Target, a DUF1018 domain-containing protein from Bacteroidia: MQTLMDRQQKLLLKKFHTLCGKAGIGEENKRAIVGSYGHVSSRDMSARELLDACEKIDISMRPNAVELDKWRKRLIAAIFGWRKALGKPSNMNEVKAIACRAAQAESFNAIPLERLRSLYYAFTKKQKDLEMVGELTAEELNYSAWVN

Starting minibinder: HLTMPEKIAALKARHREDVLRLAKATRDRLIRIMAEGGGDELARQAQALKDFKEGLAGLRVEFEAELAEIKS

Co-folded model of the target and the binder:
């Protein structure tokens, strides 16, 4: 039992380092992954922890997952930027709720890639329009302030 | 009886109020367009901004005309 689990740990440790190389995960990011399980060295990770890490790395290498992560982050940032331009406080839960309502989606992670892109540009445009209103307002008020 | 400087100050104050009112109405309109959504959302956003620019230009024309009357 203990010898079998030691062999499983060593095999999964090998797999972990192989998957990190395949995914382009450098040493700094590798240490961060290991640290998220509470360890300094990957040699200290249990077989269960290594299996979990390997599964997450496998999921991250799926082509759709990379592009989805990119556009999810972009959409989140665009909604935060738009909310800041409105002067309204926002948190991650509110931003995701806004995205779900705009996409007519039950959950944020269910929003299709094409919809994420479309919403990104829509919210970026909303922010730019609000900024233009503010800029033109400030220009007019500055002009009239200097009249004698 | 108001002096010329007092008339100009009153004009500036009214102009500032009108500009800020237009800006607020435009922001509120953009917010409503987002809440309503729809296939024409981008077109309605463009119209709101166009209406703002035209309204702002109109307010400047009125301001300059009234200023000229004060100074005449």

Nothing was measured; all structures and effects on binding were computed predictions.

## Variant 1

The binder received phenylalanine in place of Val19, which touched target Glu140 and Leu141, and methionine in place of Ala23, which touched target Thr137. Modelling suggested far poorer binding than for the starting design, which remained the reference. No reliable complex emerged; perhaps the two larger side chains together crowded the target helix.

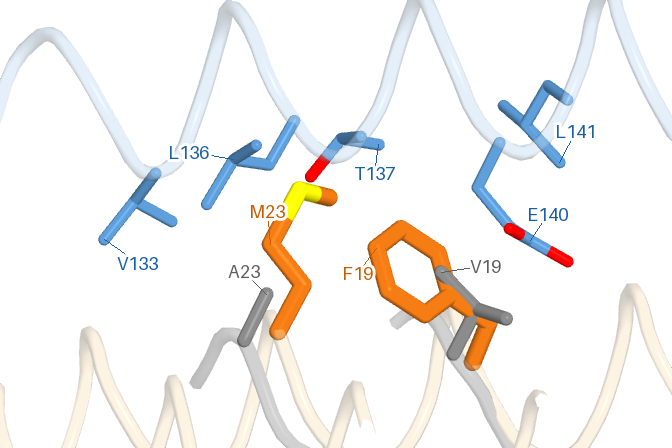
Phenylalanine and methionine in place of binder Val19 and Ala23 (old gray, new orange), with target Thr137, Glu140 and Leu141 (blue). Here and below, any dashes link polar atoms that lie close in one sampled model; the text follows the consensus of the predictions, so the two can differ.

## Variant 2

Aspartate went in place of Phe52, and methionine in place of both Arg60 and Leu67. On the target, Phe52 had covered Val133 and Leu136, Arg60 had touched Tyr143 and salt-bridged Glu140, and Leu67 had met Val147. Against the reference, predicted binding was far weaker. The binder could not be placed with confidence. A charge facing hydrophobic residues and the missing salt bridge were both plausible causes.

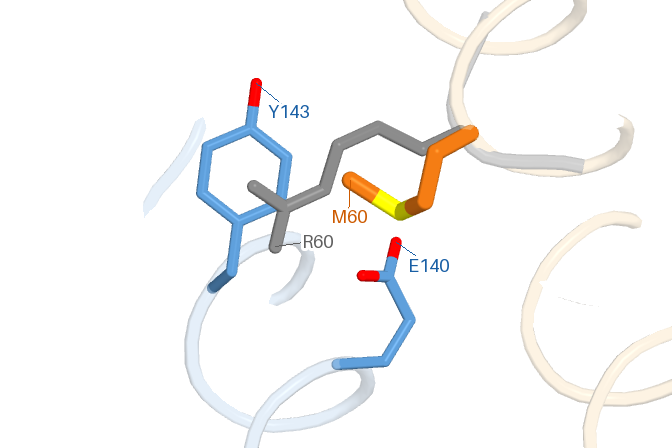
Methionine in place of binder Arg60, overlaid on the earlier pose, with target Glu140 and Tyr143.

## Variant 3

Arginine went in place of both Leu49, which touched target Met132, and Lys71, which hydrogen-bonded to target Asn148's backbone. Predicted engagement remained about steady. Arg71 kept that bond. Arg49 salt-bridged target Asp129 but approached target Lys125, so attraction and repulsion may have cancelled.

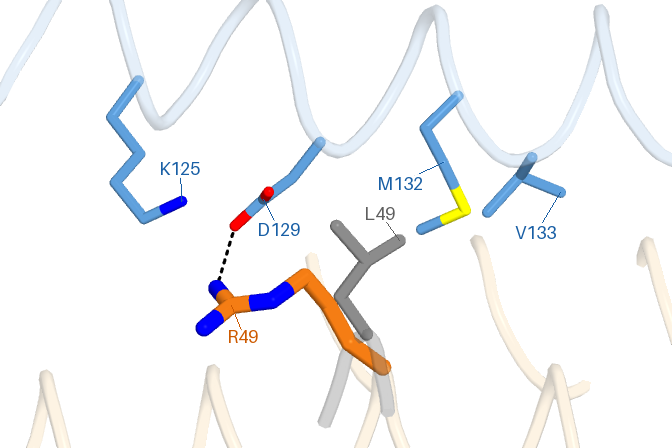
Arginine in place of binder Leu49, with target Lys125, Asp129 and Met132.

## Variant 4

The mutations were leucine in place of Lys53 (against target Leu136), asparagine in place of Leu56 (against Leu136 and Glu140) and arginine in place of Lys71 (bonded to Asn148). The computed call on binding was flat. Arg71 held the bond, while Leu53 and Asn56 only grazed the target, suggesting that these two positions contributed modestly.

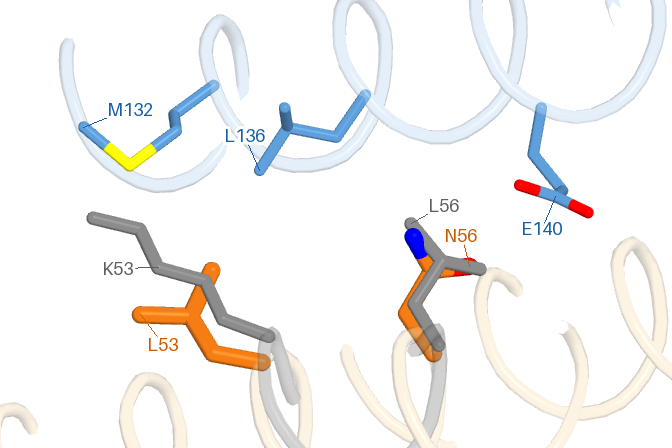
Leucine and asparagine in place of binder Lys53 and Leu56, with target Leu136 and Glu140.

## Variant 5

Lysine went in place of both Arg16 and Ala23, which touched target Leu141 and Thr137 respectively. Modelling suggested essentially unchanged binding. Both contacts persisted, probably because lysine's flexible hydrocarbon stem could supply them.

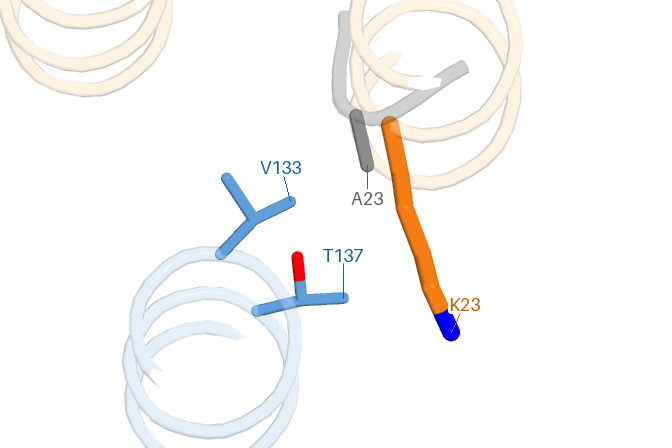
Lysine in place of binder Ala23, with target Val133 and Thr137.

## Variant 6

Aspartate went in place of Glu41, which salt-bridged target Lys126, and leucine in place of Phe63, which covered target Tyr143, Ser144 and Val147. Against the reference, predicted binding was roughly equivalent. Asp41 scarcely reached Lys126 and Leu63 kept only Ser144, so the lost contacts seemed dispensable.

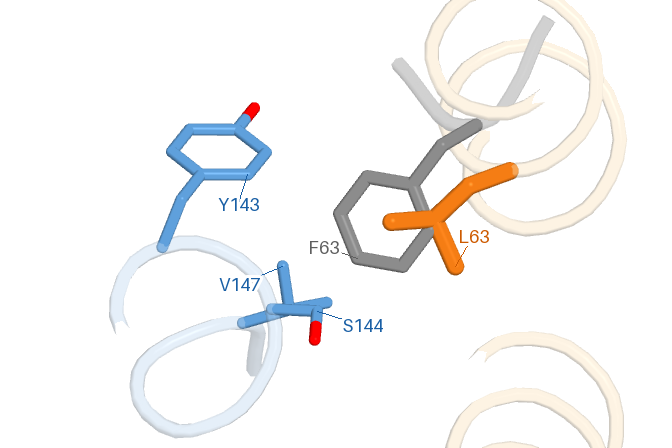
Leucine in place of binder Phe63, with target Tyr143, Ser144 and Val147.

## Variant 7

This variant had isoleucine in place of Leu49 (against target Met132) and alanine in place of Lys71 (bonded to target Asn148). Modelled engagement held about steady. Ile49 touched target Asp129 and Met132; Ala71 made no lasting contact, suggesting that the terminal bond mattered little.

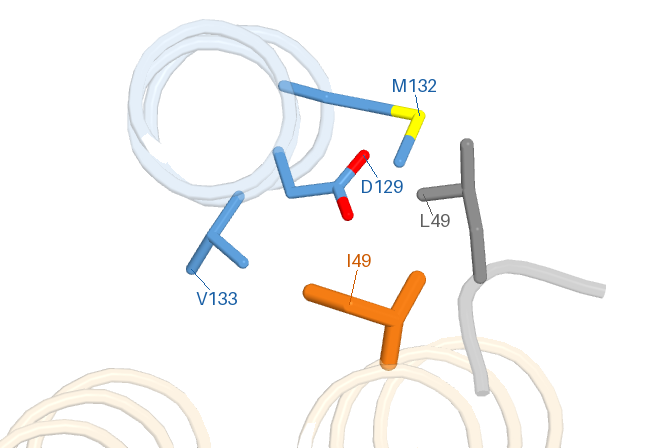
Isoleucine in place of binder Leu49, with target Asp129 and Met132.

## Variant 8

Phenylalanine went in place of both Ala23 (against target Thr137) and Leu56 (against target Leu136 and Glu140). The call on predicted binding was flat, leaving the starting design as reference. Phe23 added target Val133 and Gly134, and Phe56 added Thr137. Losses elsewhere, including binder Val19's contact with Glu140, may have offset these gains.

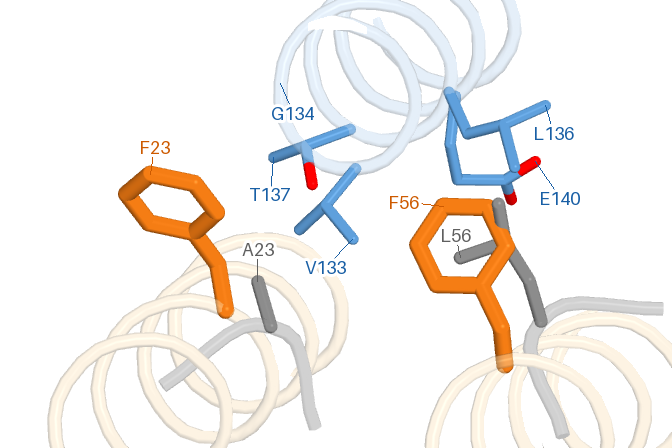
Phenylalanine in place of binder Ala23 and Leu56, with target Val133, Leu136 and Thr137.

## Variant 9

Phenylalanine went in place of both Lys12 and Leu30, and histidine in place of Arg16. Lys12 had bonded to the target backbone at Ala145 and Val147; Arg16 and Leu30 had touched target Leu141 and Leu130. Modelling suggested better binding, and this became the reference.

Phe12 lay against target Ser144, Ala145 and Asn148, His16 hydrogen-bonded to Ser144, and Phe30 covered Asp129, Leu130 and Val133. Binder Gln45 also gained a hydrogen bond to Asp129. Any of these might have helped.

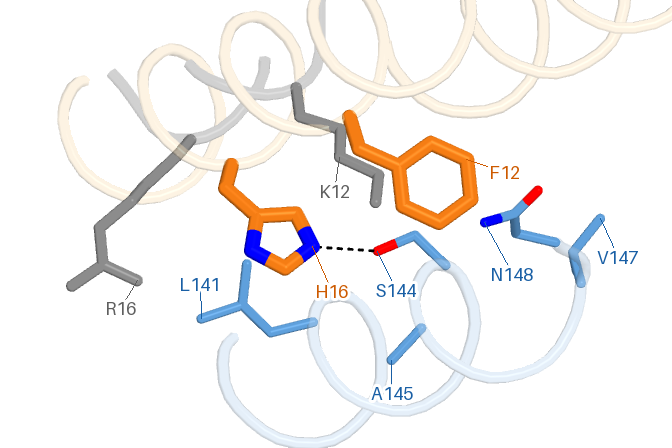
Phenylalanine and histidine in place of binder Lys12 and Arg16, with target Leu141, Ser144 and Ala145.

## Variant 10

The mutations were tyrosine in place of Phe30 (against target Asp129, Leu130 and Val133), methionine in place of Arg60 (salt-bridged to Glu140) and leucine in place of Glu64 (hydrogen-bonded to Tyr143). Against the new reference, predicted binding was far weaker. Tyr30 and Met60 kept their neighbours, but both polar links vanished, as did binder Gln45's bond to Asp129. Nonpolar contact apparently could not replace them.

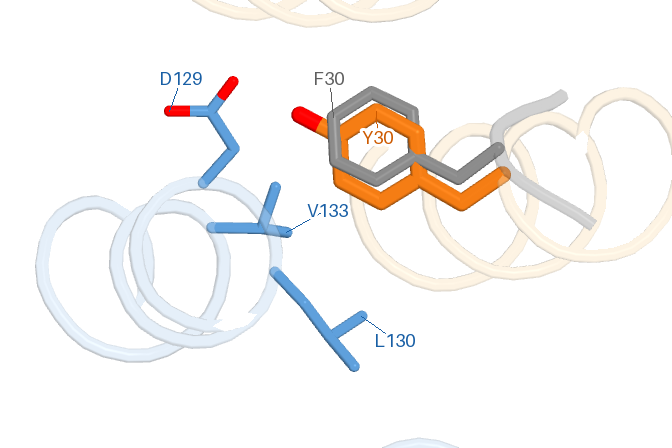
Tyrosine in place of binder Phe30, with target Asp129, Leu130 and Val133.

## Variant 11

Lysine returned in place of Phe12 and arginine in place of His16, both beside target Ser144. Arginine also went in place of Gln45, which touched target Lys126 and bonded to Asp129. Predicted engagement intensified, making this the reference.

Lys12 and Arg16 recovered their original contacts, and Arg45 salt-bridged Asp129 despite the nearby positive Lys126. That bridge plausibly helped, although it was not tested alone.

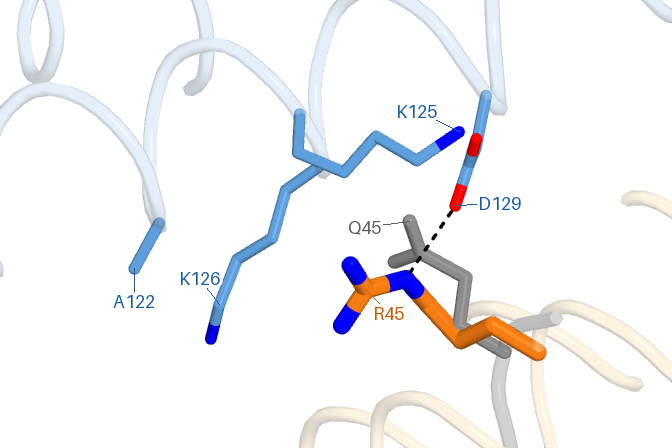
Arginine in place of binder Gln45, with target Lys126 and Asp129.

## Variant 12

This variant carried aspartate in place of Arg16 (against target Leu141), leucine in place of Ala23 (against Thr137) and tyrosine in place of Phe63 (against Tyr143, Ser144 and Val147). The computed call put binding sharply down. Asp16 and Tyr63 both hydrogen-bonded to target Ser144, but Tyr63 and Lys12 no longer rested against Val147, and binder Leu20 lost Leu141. The new bonds may not have repaid the lost hydrophobic contact.

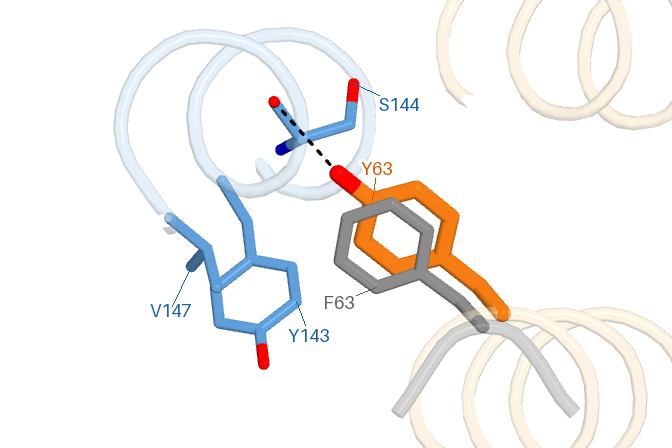
Tyrosine in place of binder Phe63, with target Tyr143, Ser144 and Val147.

## Variant 13

Tyrosine went in place of both Met34 (against target Trp82, Lys126 and Leu130) and Lys71 (bonded to Asn148), and tryptophan in place of Leu67 (against Val147). Modelling suggested poorer binding. All three bonded to the target backbone, but Tyr34 lost Leu130, and binder Leu42 lost target Lys125. Rigid rings possibly fitted less well than the flexible originals.

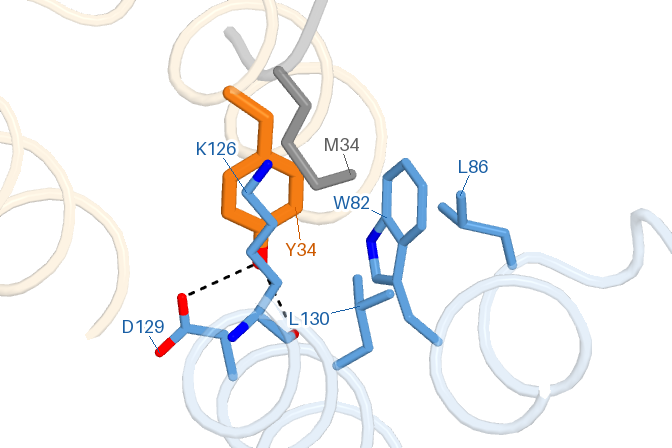
Tyrosine in place of binder Met34, with target Trp82, Lys126 and Leu130.

## Variant 14

Serine went in place of Arg45 (salt-bridged to target Asp129) and phenylalanine in place of Leu67 (against target Val147). Against the reference, predicted binding was weaker. Ser45 hydrogen-bonded to target Lys126 and Phe67 additionally reached Asn148, probably too little to replace the bridge.

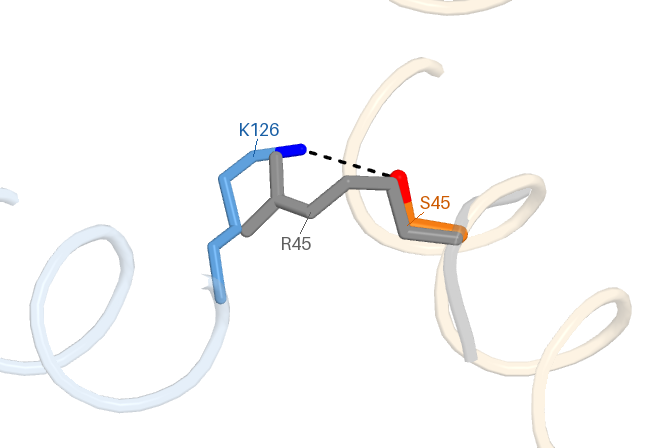
Serine in place of binder Arg45, with target Lys126 and the old binder overlaid on the new pose.

## Variant 15

Arginine went in place of Met4, which had no lasting target contact, and leucine in place of Phe30, which covered target Asp129, Leu130 and Val133. Modelled engagement strengthened, and this became the reference. Arg4 also lacked a steady partner, Leu30 touched only Leu130, and binder Leu49 gained Asp129. These contacts did not explain the improvement.

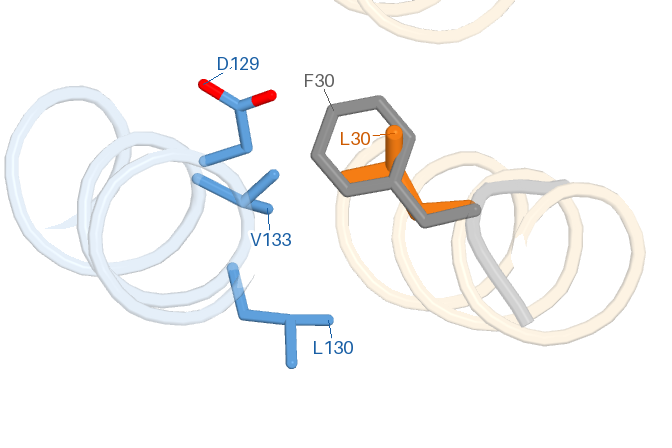
Leucine in place of binder Phe30, with target Asp129, Leu130 and Val133.

## Variant 16

Alanine went in place of Pro5, and glutamine in place of both Arg45 and Gly58. Only Arg45 had steadily engaged the target, at Lys126 and Asp129. The call on predicted binding was steeply down. Gln45 hydrogen-bonded to Lys126, while Ala5 and Gln58 found no lasting contact. Losing the Asp129 bridge was again a likely cause, though indirect effects of the other mutations remained possible.

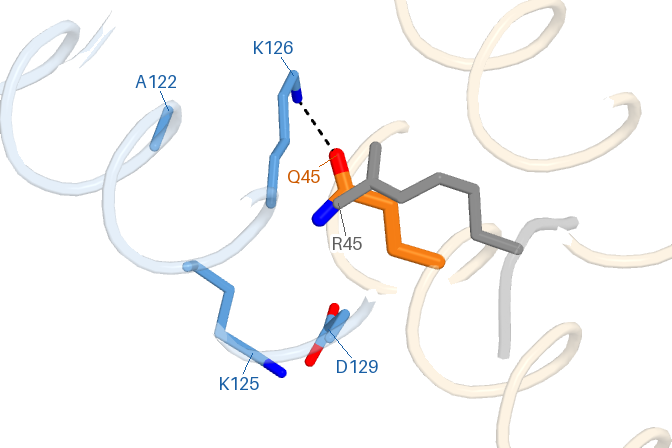
Glutamine in place of binder Arg45, with target Lys126 and Asp129.

## Final design

Variant 15 was the best overall: HLTRPEKIAALKARHREDVLRLAKATRDRLIRIMAEGGGDELARRAQALKDFKEGLAGLRVEFEAELAEIKS

It differed from the start only by arginine in place of both Met4 and Gln45, yet was predicted to bind far better, with a confidently modelled interface.

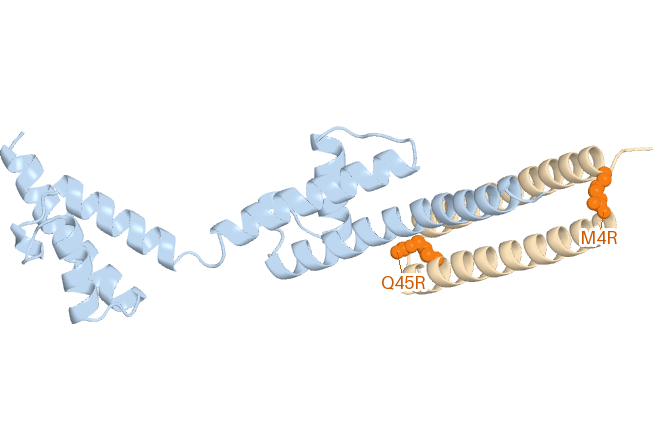
The final complex, with the target pale blue, the binder pale orange and side chains that differ from the start as orange spheres.

The predictions favored two binder helices covering the target's hydrophobic stripe from Leu130 to Val147, using nonpolar side chains at binder positions 19, 20, 30, 34, 52, 63 and 67. They also favored binder Arg45 and Arg60 opposite target Asp129 and Glu140, with Glu64 available to bond to Tyr143. Every variant that removed either arginine fared worse, though always alongside other mutations.

Binder positions 41, 49, 53, 56 and 71 tolerated some change. The predictions argued against giving up either arginine's salt bridge and, less certainly, against enlarging positions 19 and 23 together, placing aspartate at 16 or 52, or trading hydrophobic contact for tyrosine hydrogen bonds at 34 or 63.